# Nanobody substitutions against a Streptomyces winged helix-turn-helix protein

The target was a winged helix-turn-helix domain-containing protein from Streptomyces.

Target sequence: MSSYPLVGDGIDPVVLSRTLSLPHPQMRVVAFYLTARKDPEFDYGVVMTGQEIAEAIDMNRTTFSKQLPVLTKAGWLRVAQRHGNVTYYGLGPVAEPERSNVVPLRRTA

Starting nanobody, numbered sequentially along the chain: QLQLVESGGGLVQAGGSMRLSCAASRNIGKSYVGWHRQAPGKQRELVAKILRGRTDYADSVKGRFTISRDNTKNTVYLQMNSLKVEDTAVYYCAALDFTDLSLYWGQGTQVTVSS

Folding the sequences together gives this model.
């Protein structure tokens, strides 16, 4: 009750609350991508290795890697840029904050 | 539980500098930490954030403010230079713990910039 989600540039409280429907590992991965620095030169992707991200959220690297395709298919993440065998992810359309007068592109009310 | 205590605020003349501290009751080296501020009559806004040594800033403070972390002291700092009257606000630190996904707030510290 006393915790208050970030407002503005950062975590949208409505988006964070929607992650509660995800399995716990997926919630933690999405929360990381909501808070991480996005790099405009990498199409607003998070320029960190999978190892760095897994360590940042205290998750086994294999467990972390398994979440990426699932979250991408579900629209929480998107591929921002690929460099050889390295893929950088950013926030997908499901993670976009709700705005006044915004019509959802993928959902009907 | 995580407790956050801000300190370092006070009165400063425009053009001056001030460093705020956010002391945590436990290690926050892997946590997201953000500095926010709320001026009278305005909504609370993110000023600076740090996660694993990576930083980001609101446009209004870029080049003047620097967020940093000292993990040996469980403390995050906000160095504020070239202060303007518009920077007058209560400054809060927030931390997100990725293990329980809780967002924790400090009680805030007043910064007043006089012309």

All structures described here, and all gains, losses and ties in binding, were computed rather than measured.

## Step 1: Y32→S

Changing the nanobody's Y32 to serine was expected to reduce affinity relative to the starting design. This CDR1 tyrosine had rested against target T35, and with serine the model found no reliable binding arrangement. The small side chain probably could not cover the surface that the ring had.

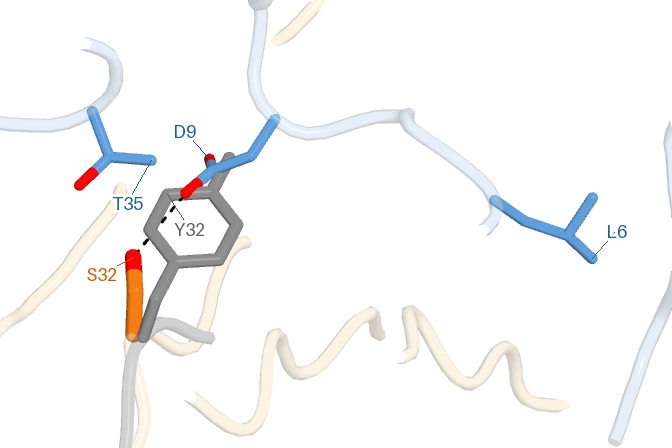
Y32→S near target L6, D9 and T35, with the old side chain in gray, the new one in orange and target residues in blue. In every panel, a dashed line is a polar contact in that particular model; the text counts only contacts that most of the models share.

## Step 2: R54→K and L103→Y

Together, R54→K in CDR2 and L103→Y in CDR3 left predicted affinity about the same. Lysine kept arginine's hydrogen bond to the backbone of target V47 and its packing against M48, but lost the salt bridge to E52. The nanobody shifted, and its Y103 lay against target I11 and P13, whereas leucine had met L6. Losses and gains may have cancelled, and the starting design was retained.

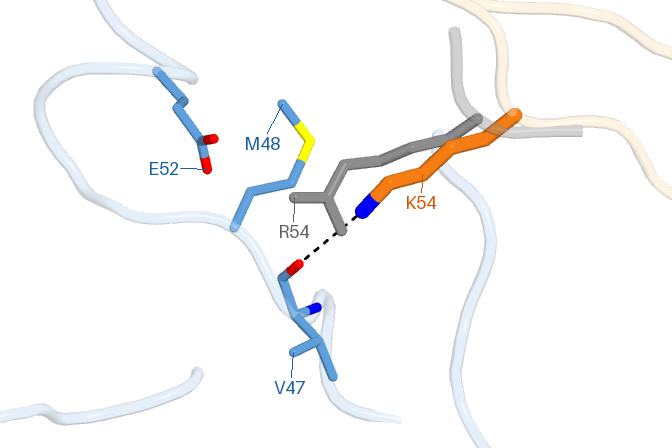
R54→K beside target V47, M48 and E52.

## Step 3: Y32→F and R52→K

The variant with Y32→F and R52→K was expected to be a much weaker binder. Originally, Y32 touched target T35, while R52 in CDR2 formed a salt bridge with target E55 and leaned on A56. The variant could not be docked with confidence, although it kept both an aromatic ring and a positive charge. The missing hydroxyl, the missing guanidinium group or both could have been responsible.

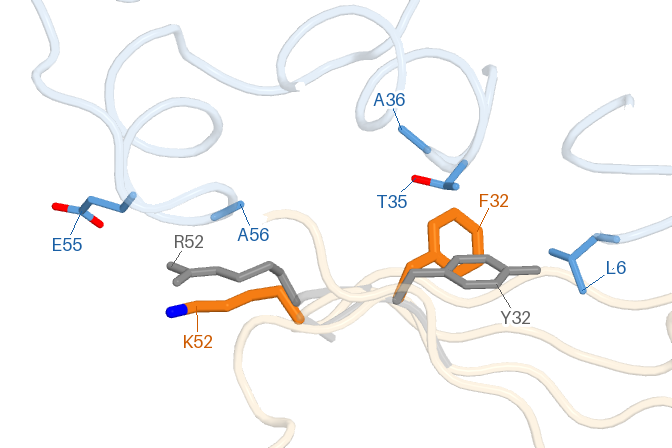
R52→K and Y32→F, overlaid on the earlier complex, with target L6, T35, A36, E55 and A56.

## Step 4: F98→M

By the model, F98→M made the nanobody far less likely to bind. This CDR3 phenylalanine had nestled among target A31, F32 and I57, with its backbone hydrogen-bonded to R28. Methionine yielded no dependable complex. It is also hydrophobic, but a flexible chain may fill this patch less well than a broad, rigid ring.

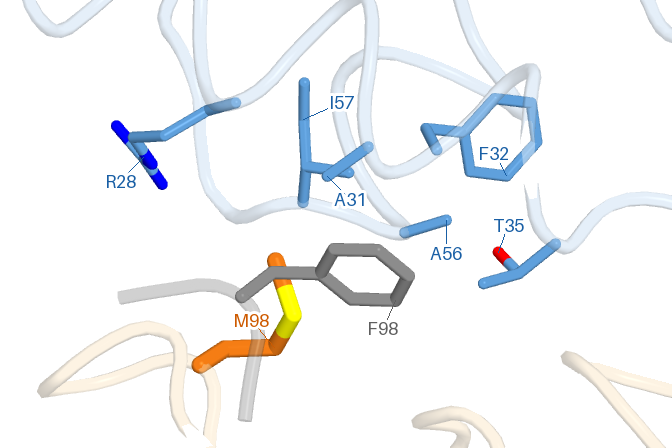
F98→M, overlaid on the earlier complex, among target R28, A31, F32, T35, A56 and I57.

## Step 5: K30→I and L101→P

Pairing K30→I with L101→P was expected to reduce affinity sharply. K30 in CDR1 had only grazed target E55, A56 and D58, while L101 in CDR3 sat against target M27 and R28. The variant's placement was uncertain. Proline may have distorted the loop, and isoleucine removed a positive charge near acidic residues, but their effects could not be separated.

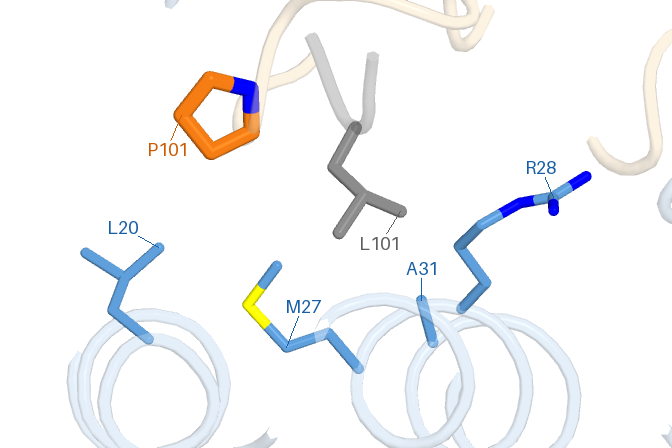
L101→P, overlaid on the earlier complex, near target L20, M27, R28 and A31.

## Step 6: D100→T

With D100→T in CDR3, the nanobody was expected to be a stronger binder, and this became the best design so far. Neither residue made lasting contact with the target, but the nanobody repositioned and its L103 gained packing against target I11. The benefit was presumably indirect, perhaps from a change in loop shape or the removal of a negative charge.

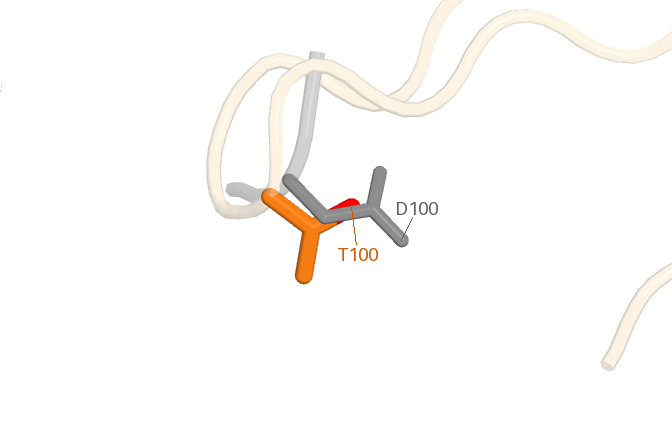
D100→T, with no target residue close enough to show.

## Step 7: L51→V and A94→V

Adding L51→V and A94→V to the T100 design made binding much less likely in the model. L51 in CDR2 had pressed against target F32, and A94, at the base of CDR3, had just brushed target I11. No convincing complex emerged afterward. Valine might have been too short at 51, too bulky at 94, or both.

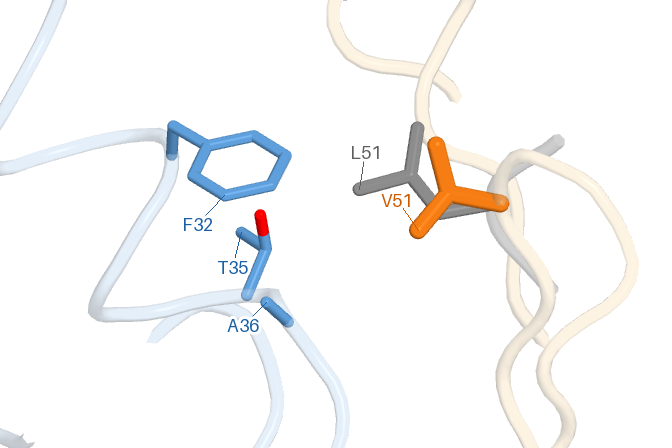
L51→V, overlaid on the earlier complex, beside target F32, T35 and A36.

## Step 8: A94→Y

On its own, A94→Y was expected to give a far weaker binder. Alanine had made only glancing contact with target I11, and the tyrosine variant had no well-defined placement. A large ring probably did not fit here, so a light contact need not mean that there is room to spare.

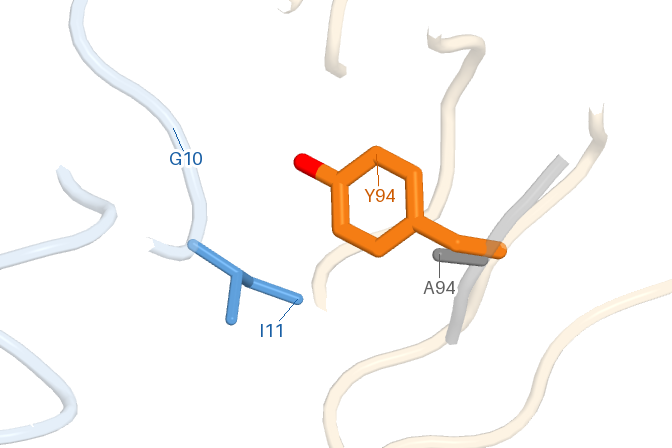
A94→Y, overlaid on the earlier complex, near target G10 and I11.

## Step 9: Y32→R and L101→Y

A large loss of affinity was predicted for Y32→R combined with L101→Y. In the best design so far, Y32 lay against target I11 and T35, and L101 against target M27 and R28. The model could not position the variant reliably. Possible causes were a charge beside nonpolar I11 and an oversized ring against the helix.

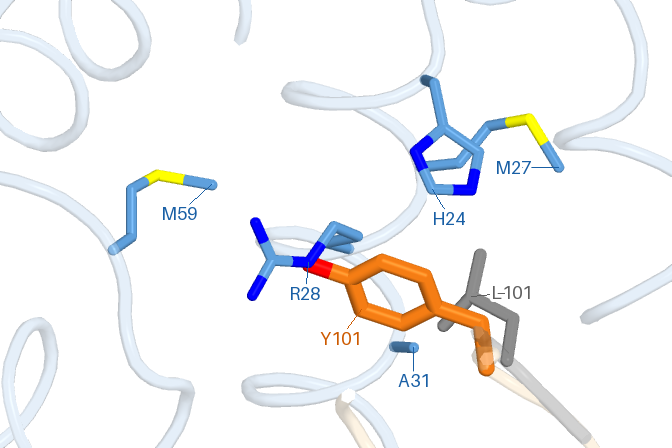
L101→Y, overlaid on the earlier complex, with target H24, M27, R28, A31 and M59.

## Step 10: Y57→L

The CDR2 substitution Y57→L made little difference to expected affinity and was not kept. The nanobody's placement changed, but neither tyrosine nor leucine engaged the target consistently, which fitted the neutral result.

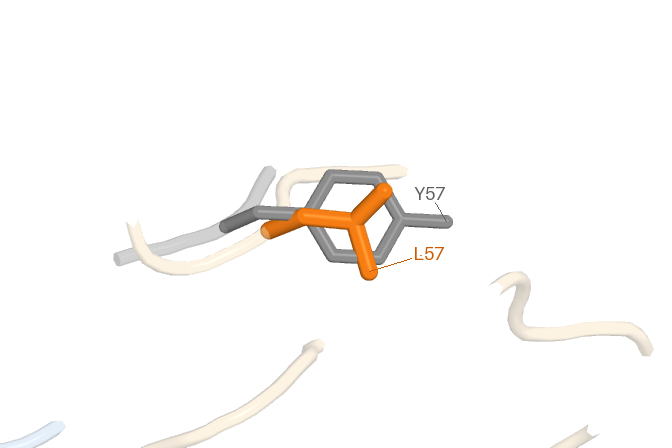
Y57→L, with no target residue within drawing range.

## Step 11: F98→E

F98→E was expected to reduce affinity greatly. It removed the ring that had packed against target A31, F32 and I57, and left no trustworthy bound structure. Burying a carboxylate among nonpolar side chains is costly, which probably made glutamate a poor match for this patch.

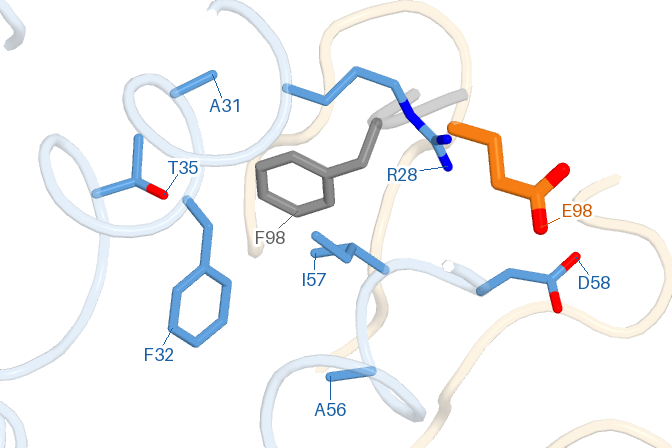
F98→E among target R28, A31, F32, T35, A56, I57 and D58.

## Step 12: Y32→P and L96→F

A nanobody carrying Y32→P and L96→F was far less likely to bind, by the model. Y32 had covered target I11 and T35, while L96 in CDR3 skimmed target I11, A31 and T35. The new contacts could not be established. Proline removed a ring and constrained the backbone, and phenylalanine may have crowded the same region, so either could have done the damage.

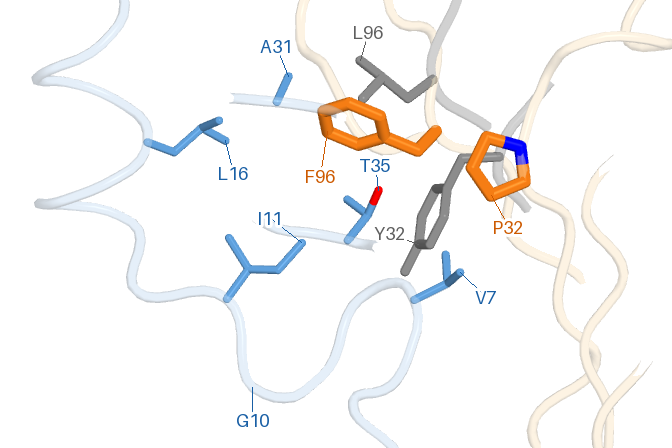
L96→F and Y32→P near target V7, G10, I11, L16, A31 and T35.

## Step 13: L101→V

L101→V was expected to enhance affinity greatly, and it joined T100 in the best design so far. Valine preserved leucine's packing against target M27 and R28. Elsewhere, the nanobody's L96 settled against target I11 and A31, and its R52 gained a hydrogen bond to the backbone of target E55. The shorter side chain may have let the surrounding loops sit more snugly.

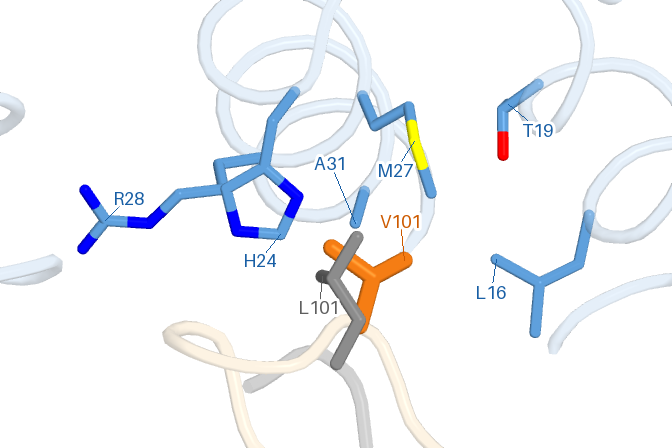
L101→V with target L16, T19, H24, M27, R28 and A31.

## Step 14: F98→M and T99→L

Introducing F98→M with T99→L was expected to produce a much weaker binder. By now F98 contacted target T35 as well as A31, F32 and I57, and the backbones of F98 and T99 hydrogen-bonded to target R28 and H24, respectively. The variant lacked a credible binding mode. Step 4 suggested that methionine alone could account for this, leaving the effect of L99 unknown.

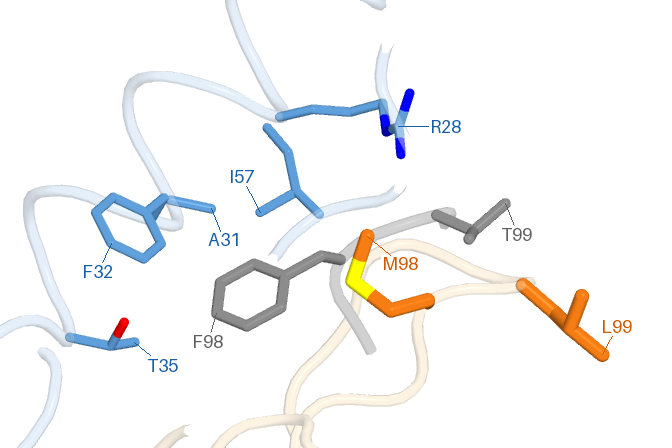
F98→M and T99→L, overlaid on the earlier complex, with target R28, A31, F32, T35 and I57.

## Step 15: G53→R

Predicted binding was essentially unchanged by G53→R in CDR2, so glycine stayed. Neither residue held a persistent contact with the target, and the long, charged side chain apparently found no partner there.

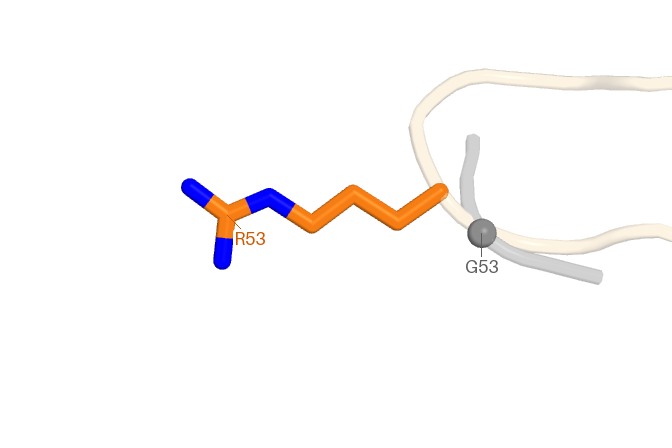
G53→R, with no target residue near enough to appear.

## Step 16: S31→H and L51→I

The combination of S31→H and L51→I made binding more likely in the model, and both were carried forward. Position 31 in CDR1 had no stable target contact before or after. At 51, isoleucine kept leucine's contact with target F32 and also reached T35. That extra packing was a plausible explanation, although neither substitution was tried alone.

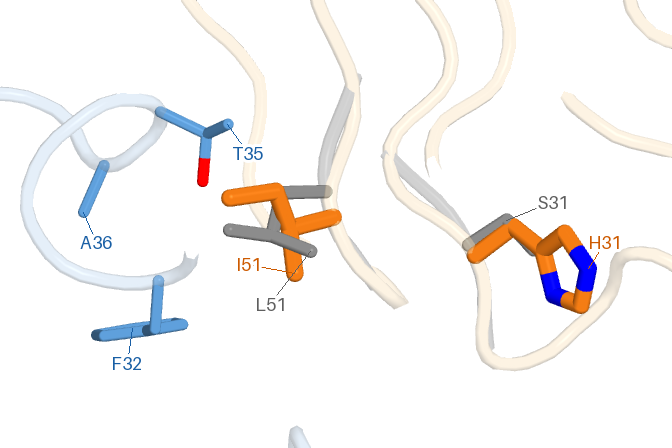
L51→I and S31→H with target F32, T35 and A36.

## Step 17: F98→M

In this updated background, F98→M was expected to reduce affinity steeply. Methionine retained the backbone hydrogen bond to target R28 and the packing against A31, F32 and I57. However, nanobody positions 98 and 51 both lost touch with target T35, while V101 gained contact with target A31. Reaching most of the same neighbors apparently could not replace the fit of the ring.

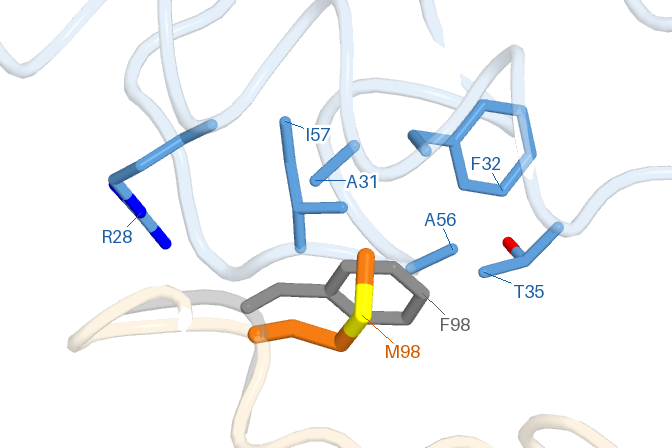
F98→M surrounded by target R28, A31, F32, T35, A56 and I57.

## The resulting design: S31→H, L51→I, D100→T and L101→V

The best design overall came from step 16. It was expected to be a far stronger binder than the starting nanobody, and its interface was modelled with confidence.

Final sequence: QLQLVESGGGLVQAGGSMRLSCAASRNIGKHYVGWHRQAPGKQRELVAKIIRGRTDYADSVKGRFTISRDNTKNTVYLQMNSLKVEDTAVYYCAALDFTTVSLYWGQGTQVTVSS

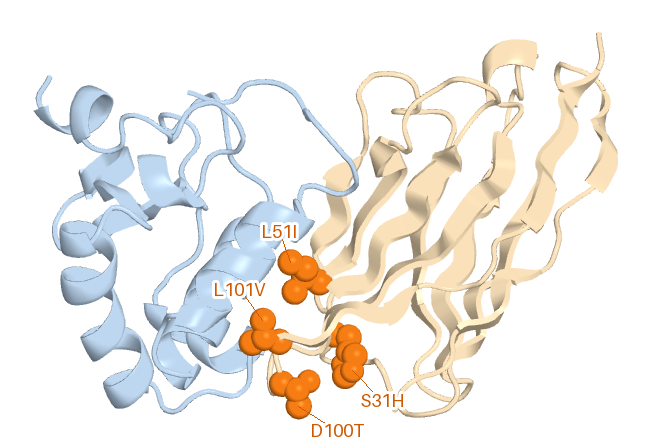
The whole final complex, with the target in pale blue, the nanobody in pale orange and side chains that differ from the start as orange spheres.

## What this target wants from a binder

The predictions favored closely fitted hydrophobic packing along the target's helical surface from M27 to T35. Phenylalanine at binder position 98 was central, contacting target A31, F32, T35 and I57. Compact valine suited position 101, against target M27 and R28. Isoleucine at 51, introduced alongside H31, spanned target F32 and T35. The binder's Y32, L96 and L103 gathered around target I11.

Polar contacts completed the modelled interface. Binder K30, R54 and D56 formed salt bridges with target D58, E52 and R37, respectively, although a variant without the E52 bridge had fared about as well as its parent. Binder K49 and R52 hydrogen-bonded to the target's backbone, and the CDR3 backbone bonded to target H24 and R28.

The model most clearly disfavored methionine or glutamate at binder position 98, tyrosine at 94 and, less severely, serine at 32. Every pair that replaced Y32, or put proline or tyrosine at 101, also fared badly, though individual blame was uncertain. Substitutions at 53 and 57 offered little. Overall, the predictions favored keeping the rings of Y32 and F98, leaving position 94 small, and making modest changes of shape in the aliphatic side chains around them.